Mutating a minibinder against a hydrogenase maturation protease

The target was a hydrogenase maturation protease from a Terriglobia bacterium.

Target sequence: MLLALGNPLMADDGAGQEMLAAIQSAASEWGQRVEFVDGGTQGLALLGIFEGRKAVVFLDAVRLGDKAGAVHLLTGQELLRMGGRSTTAHEGSAPDILRALQLLGDTPAEIALVGIEPDKIQTGIGLSETVRRSIPVAAGFARMAINRTLAGVAQ

Starting binder sequence: QEFFEDEDGMSMEVKLKDDILRAYMLYEDDDGEYSRTYSMSVRSKEDIKEFLKIVKEAIELLKSQ

Computed backbone of the complex, before any changes:
């Protein structure tokens, strides 16, 4: 599952949805093996969609201490550690969801996050120029993450 | 541990530390100087090759805008 998180009404907090849109042109590479989901800001209300999922790639805006527009691909333990140090501008971000899945014992075997550092989190539709220019790179990392998680579960 | 710079004033430094690849890029256009950081978790040498491919493609996209 490829899961976008965030609030597109809050400027760069819509980066997850923009990454999801940017990678849809490649969707034929995977066919029905990958479901594209816009999770919005539903947070823990989403926990049911993880049932039976072997792999999840999150797309979200994240603050990891880098400059605005930085793109990160985190997997495995690096991603799980993020829950203690990073936040986004919305409730039910990827760290919050992962923490809840761990407590419930429902964590997918293959997990990854593609995160973009936001420039602006404020009321308004549309990405800052800084973040908008990072979307093609983030889509490339998302394709790599999807392909690696598919290889991981097939083995 | 690696540096490169092209004639357009773009430069990139790539480091590997604690299984994380980090590329720091500087570039300049008519509006000023910009920087970007790209990072990923690495599990294999193939991850390094794919990372560099994605970053190089990103550089070309930034030049075209």
């Amino acid at each position: 599952m490829l899961l976008a998180l965030g609030n597109p009404l809050m400027a760069d907090d819509g980066a997850g949805q923009e990454m999801l849109a940017a990678i849809q042109s490649a969707a034929s590479e995977w066919g029905q093996r990958v479901e594209f989901v816009d999770g919005g800001t539903q947070g823990l209300a989403l926990l049911g969609i993880f049932e039976g999922r072997k792999a999840v790639v999150f797309l979200d805006a994240v603050r990891l201490g880098d400059k605005a527009g930085a793109v990160h691909l985190l997997t495995g333990q690096e991603l799980l550690r993020m829950g203690g140090r990073s936040t986004t501008a919305h409730e039910g971000s990827a760290p919050d969801i992962l923490r809840a899945l761990q407590l419930l014992g429902d964590t997918p075997a293959e997990i990854a996050l593609v995160g973009i550092e936001p420039d602006k989190i404020q009321t308004g539709i549309g990405l800052s120029e800084t973040v908008r220019r990072s979307i093609p790179v983030a889509a490339g990392f998302a394709r790599m993450a999807i392909n690696r998680t598919l290889a991981g579960v097939a083995q | 541990q690696e540096f490169f710079e092209d004639e357009d004033g773009m430069s990139m430094e790539v480091k590997l530390k604690d299984d994380i690849l980090r590329a720091y890029m500087l570039y300049e256009d008519d509006d000023g100087e910009y920087s970007r950081t790209y990072s990923m978790s690495v599990r294999s040498k193939e991850d390094i090759k794919e990372f560099l491919k994605i970053v190089k493609e990103a550089i070309e996209l930034l030049k075209s805008q």

All structures and outcomes described here were predicted by computer and have not been tested experimentally.

The first mutant was Asp47Ser, in the binder's helix, where the aspartate lay against target Arg148. Binding-wise, it was predicted to be impaired relative to the starting design, which remained the baseline. No reliable pose emerged, but losing a negative charge beside an arginine was a plausible cause.

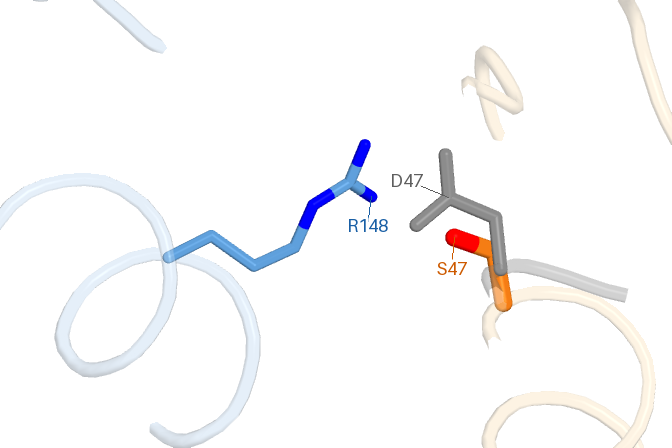
Asp47Ser beside target Arg148, with the old side chain gray, the new one orange and target residues blue. In every panel, a dashed line is a polar contact in that particular model; only those that persist from model to model count as bonds in the text.

Asp47Asn was next paired with Arg22Glu, which replaced the binder's third-strand partner in a salt bridge with target Asp66. For predicted binding, the pair was highly detrimental. The complex could not be placed with confidence. Either mutation could have spoiled the charge match, one by neutralizing an acid and the other by bringing like charges together.

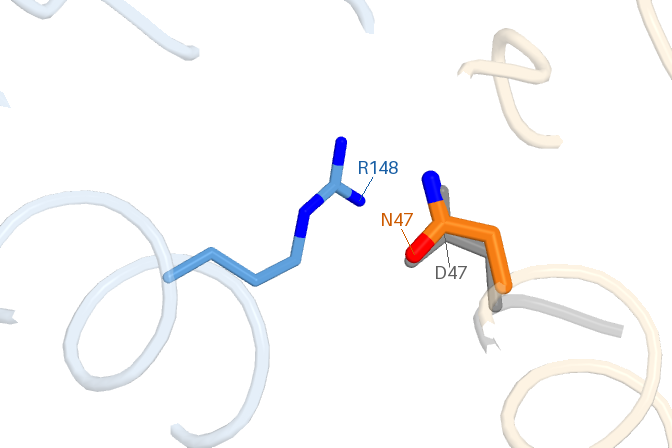
Asp47Asn and target Arg148.

Asp47Gln came with Glu46Trp, at a neighboring helix position without a steady target contact. The bottom line was much poorer predicted binding, again with an uncertain pose. The tryptophan's share was unknown, but every mutant lacking the charge at binder position 47 had fallen short.

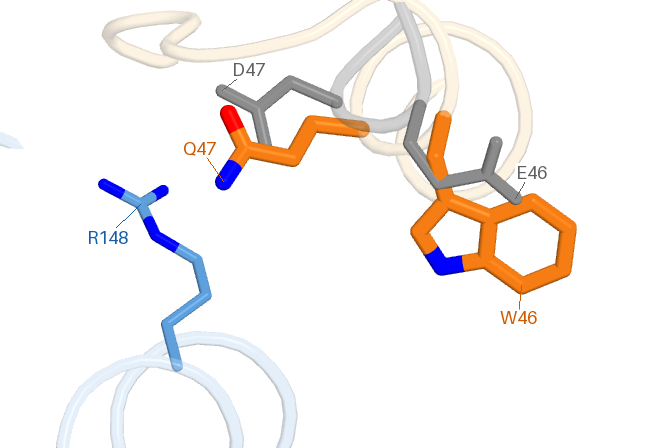
Asp47Gln and Glu46Trp with target Arg148.

Tyr34Phe altered a fourth-strand residue with no lasting contact, while Ile54Val shortened a helix residue resting on target Val137, Gly140 and Phe141. Under this mutant, interaction was predicted to be strongly favored, and it became the baseline. Phe34 met target Arg133, and Val54 exchanged target Val137 for Met144. The binder's Ala58 and Leu62 also reached target Pro136, although Leu61 left it. The smaller valine may have let the helix settle differently, but neither mutation was tested alone.

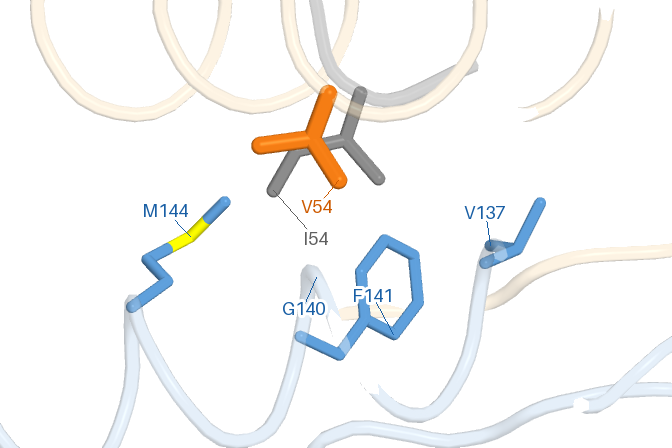
Ile54Val among target Val137, Gly140, Phe141 and Met144.

Glu50Asp shortened a helix side chain that leaned on target Met144. Modelled binding was essentially unchanged, and the baseline stood. Aspartate kept both the contact and the charge, suggesting that the extra length was dispensable.

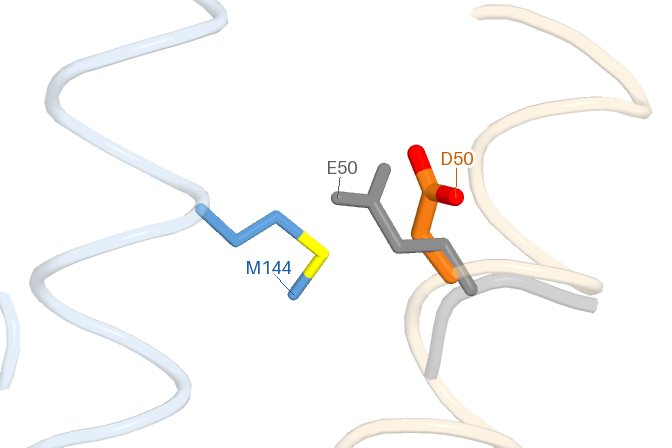
Glu50Asp beside target Met144.

Ala58Phe put an aromatic ring where the binder's helix met target Pro136 and Val137. For binding, the mutation was computed to be detrimental. Phe58 touched the same residues, but binder Leu61 replaced Leu62 against target Pro136, as though the added bulk had nudged the helix.

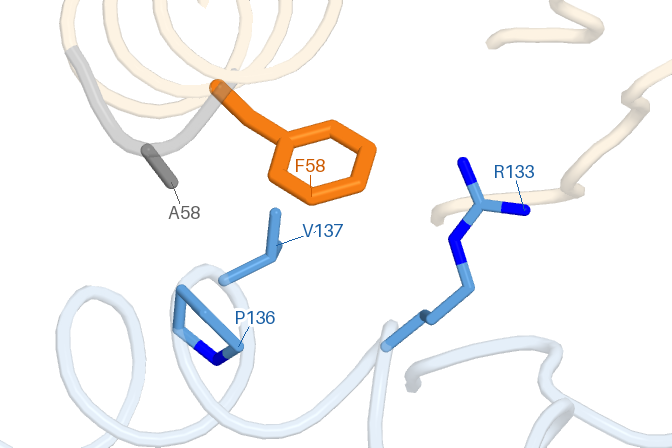
Ala58Phe with target Arg133, Pro136 and Val137.

Phe34Gln, Arg43Leu and Phe51Leu were combined. Binder Phe34 had rested on target Arg133, loop residue Arg43 had sat near the like charge of target Arg148, and helix residue Phe51 had touched target Phe141. On balance, predicted binding was unaffected, and the mutant was not kept. Gln34 only grazed its arginine, Leu43 packed against target Arg148, and Leu51 retained its partner. Binder Asp18 gained a salt bridge to target Arg81 while Arg22 lost its own to target Asp66, so gains and losses may have cancelled.

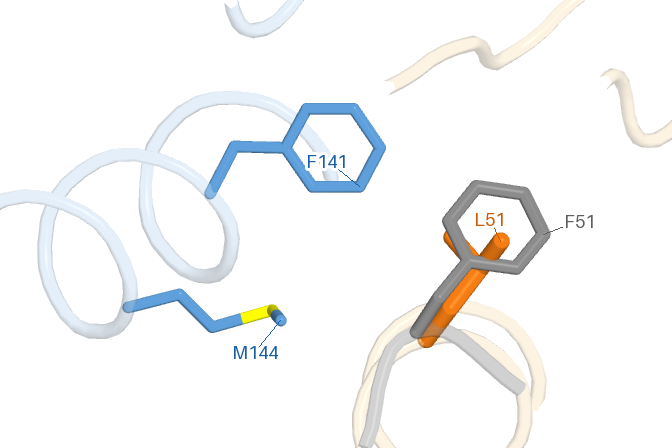
Phe51Leu near target Phe141 and Met144.

Phe34Leu, Thr37Ile and Glu50Lys changed, respectively, the ring on target Arg133, a fourth-strand residue paired through its backbone with target Val71, and the acid on target Met144. Interaction was expected to be strongly disfavored. No dependable pose was available to explain this, although a lysine near target Arg148 might have been repelled.

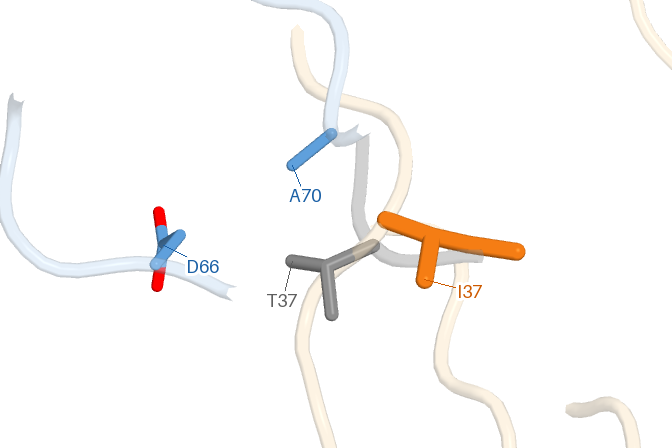
Thr37Ile near target Asp66 and Ala70.

Thr37Glu revisited that strand position, together with Val54Ile, which restored the larger residue where valine touched target Gly140, Phe141 and Met144. Binding-wise, the mutant was predicted to be severely impaired. Glu37 kept the backbone pairing but brought its charge close to target Asp66, whose salt bridge with binder Arg22 disappeared. Ile54 resumed its original contacts. Repulsion and the returning bulk were both plausible causes.

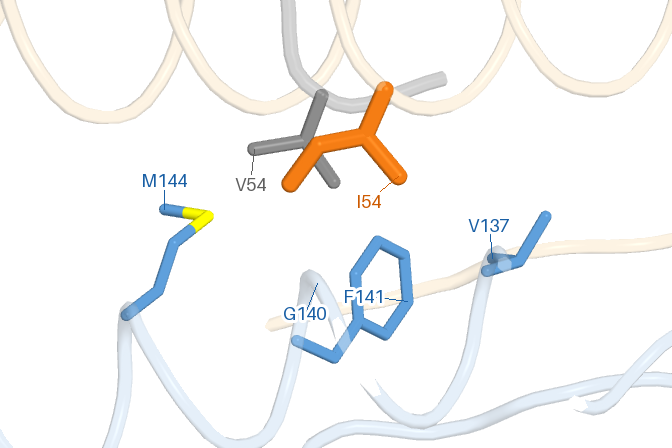
Val54Ile among target Val137, Gly140, Phe141 and Met144.

Ala58Gly removed the binder's methyl group facing target Pro136 and Val137. For modelled binding, this was beneficial, and the mutant became the baseline. Gly58 made only marginal contact, but binder Ile59 now reached target Val137. Glycine usually costs helix stability, yet together with the phenylalanine result this suggested that room for a close approach mattered more here.

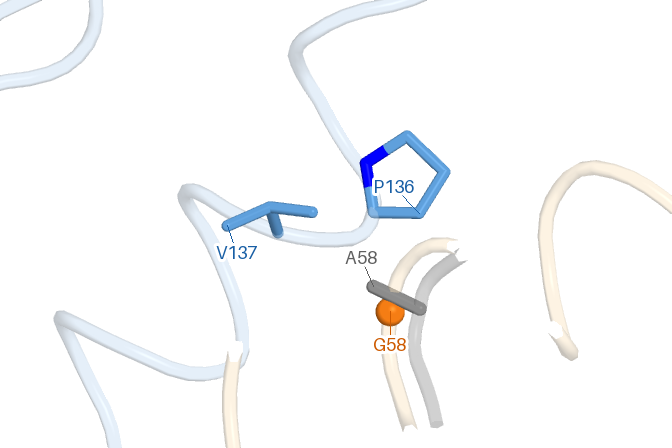
Ala58Gly opposite target Pro136 and Val137.

Glu50Met and Val54Trp replaced the helix residues lying on target Met144 and, in the valine's case, Gly140 and Phe141 too. The upshot was far poorer predicted binding. Met50 moved to target Arg148. Trp54 kept the valine's partners and hydrogen-bonded to the backbone of target Val137, but binder Ile59 lost its hold on that residue. The large ring may have propped the helix away, and the missing acid may also have counted.

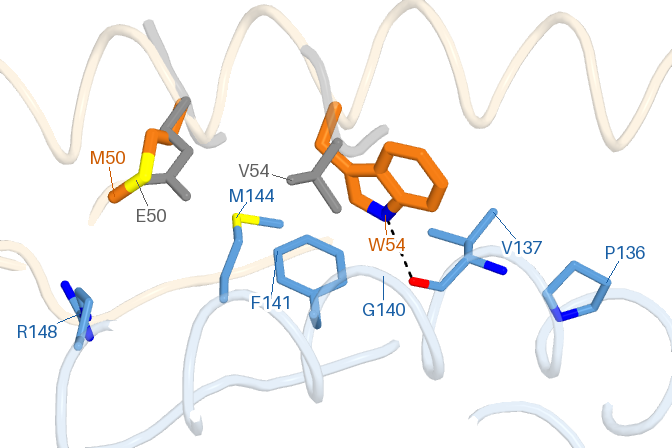
Val54Trp and Glu50Met with target Pro136, Val137, Gly140, Phe141, Met144 and Arg148.

Ile59Tyr and Leu62Ile lay toward the end of the binder's helix, where Ile59 touched target Val137 and Leu62 spanned target Arg133 and Pro136. Under these mutations, interaction was predicted to be disfavored. Tyr59 found no steady partner, Ile62 kept only the arginine, and binder Ser41 lost its backbone pairing with target Leu73. The original aliphatic shapes apparently fitted better.

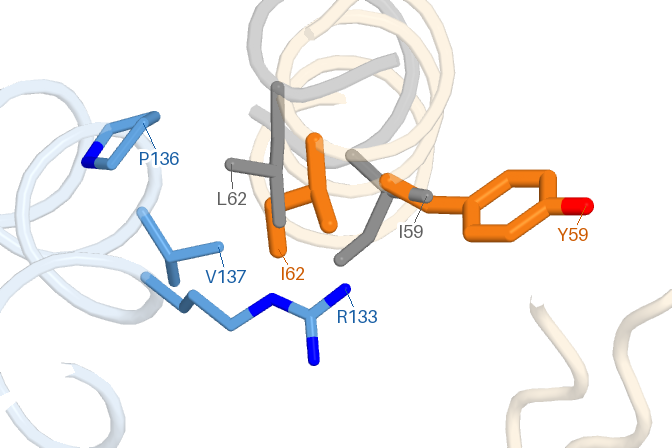
Leu62Ile and Ile59Tyr with target Arg133, Pro136 and Val137.

Arg36Ala and Tyr38Phe both fell in the fourth strand. Binder Arg36 had packed against target Gly69 and Thr130 and hydrogen-bonded to Ser134 and the Thr130 backbone, while Tyr38 had covered target Val71, Val137 and Phe141. Computed binding was severely impaired. Phe38 preserved the ring's contacts whereas Ala36 held none, making the lost arginine the likelier cause.

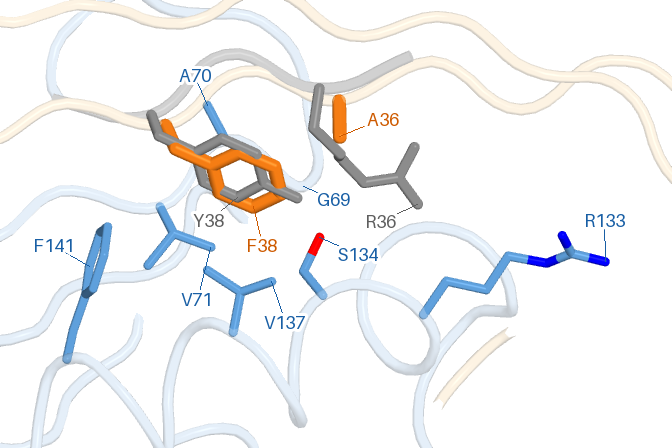
Tyr38Phe and Arg36Ala with target Gly69, Ala70, Val71, Arg133, Ser134, Val137 and Phe141.

Glu5Leu, Phe34Tyr and Ser41Pro followed. Binder Glu5, in the first strand, had no steady contact, Phe34 lay on target Arg133, and fourth-strand Ser41 hydrogen-bonded to the backbones of target Leu73 and Thr75. For binding, the combination was predicted to be beneficial, and it became the baseline. Leu5 stayed out of contact, while Tyr34 added a hydrogen bond to the backbone of target Arg133. Pro41, unable to donate a backbone hydrogen bond, instead packed on target Leu73 and Thr75 and accepted one from Arg148. Either site could have supplied the gain.

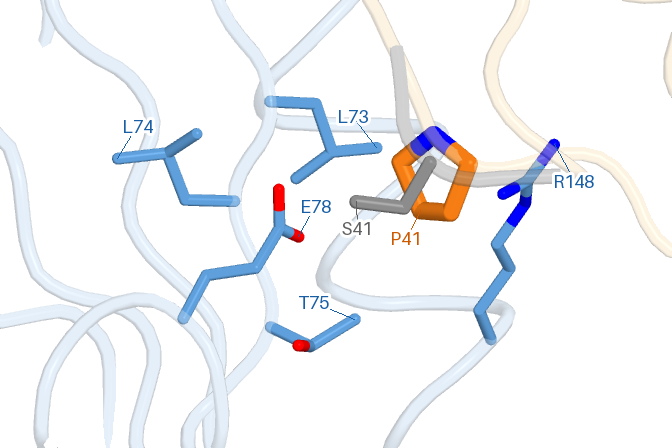
Ser41Pro with target Leu73, Leu74, Thr75, Glu78 and Arg148.

Pro41Ser took that ring off target Leu73 and Thr75. It came with the third-strand mutations Ile20Ala and Arg22His, whose original residues brushed target Glu78 and bridged to target Asp66, respectively. The net result was poorer predicted binding. Ser41 kept the bond to target Arg148 and added one to Glu78, but Ala20 and His22 had no steady partners. Lost proline packing and the lost salt bridge could each have contributed.

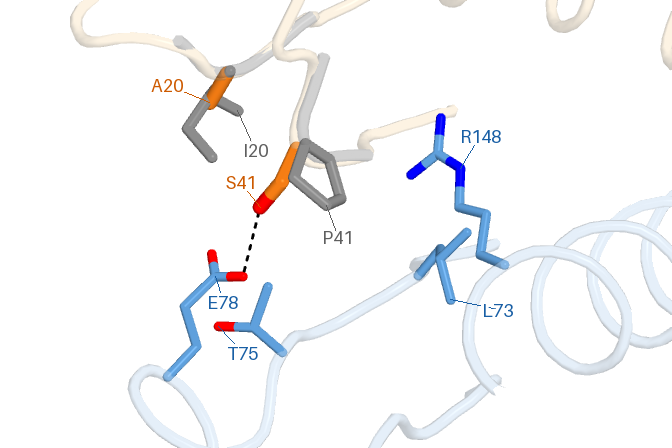
Pro41Ser and Ile20Ala with target Leu73, Thr75, Glu78 and Arg148.

Arg36Leu alone replaced the binder's link to target Gly69, Thr130 and Ser134. Under this mutation, interaction was expected to be strongly disfavored. The binder adopted a different pose, with Leu36 on target Val71 and Phe141. Leucine's side chain cannot hydrogen-bond, so the arginine's polar contacts had probably helped fix the orientation.

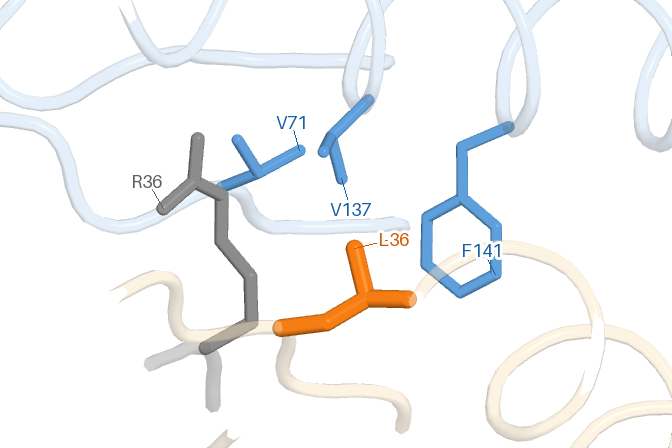
Arg36Leu with target Val71, Val137 and Phe141, the old binder laid onto the new pose.

Arg36Gln put a shorter polar residue at that site, alongside Tyr34Val and Leu61Ile, whose original residues met target Arg133 and Pro136, respectively. Binding-wise, the mutant was predicted to be badly impaired. Gln36 retained only the bond to target Ser134, Val34 packed without tyrosine's hydrogen bond, and Ile61 kept its contact. Binder Pro41 also lost its bond to target Arg148. The causes were mixed, but glutamine seemed too short to do the arginine's work.

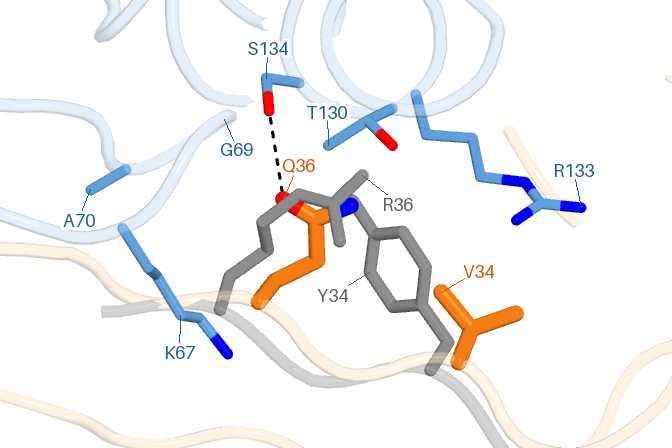
Arg36Gln and Tyr34Val with target Lys67, Gly69, Ala70, Thr130, Arg133 and Ser134.

The best design carried Glu5Leu, Ser41Pro, Ile54Val and Ala58Gly, with position 34 back at tyrosine. Its interface was modelled confidently, and its predicted binding was far better than that of the starting design.

Final binder sequence: QEFFLDEDGMSMEVKLKDDILRAYMLYEDDDGEYSRTYSMPVRSKEDIKEFLKVVKEGIELLKSQ

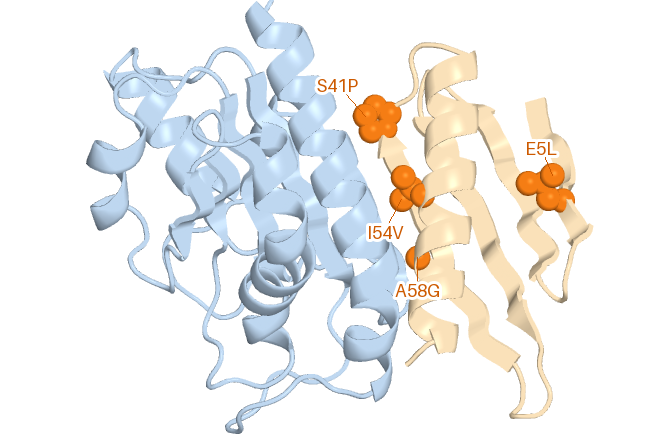
The final complex, with the target pale blue, the binder pale orange and side chains differing from the start as orange spheres.

Overall, the predictions favored a binder strand paired through Thr37 and Ser39 with target Val71 and Leu73. Along it, the best design used a long hydrogen-bond donor, Arg36, toward target Thr130 and Ser134, and Tyr34 against target Arg133. Binder Tyr38, Met40 and Phe51 covered the hydrophobic surface of target Val71, Leu73, Val137, Phe141 and Met144, with Pro41 at its edge. On the binder's helix, the predictions favored small residues at 54 and 58, flanked by aliphatic Ile59, Leu61 and Leu62 over target Pro136 and Val137. Complementary charges completed the site, with binder Arg22 bridging to target Asp66 and binder Asp47 and Glu50 to target Arg148. The changes to avoid were replacing Arg36, neutralizing Asp47, adding bulk at 58 and, on less direct evidence, enlarging Val54 or placing an acid near target Asp66.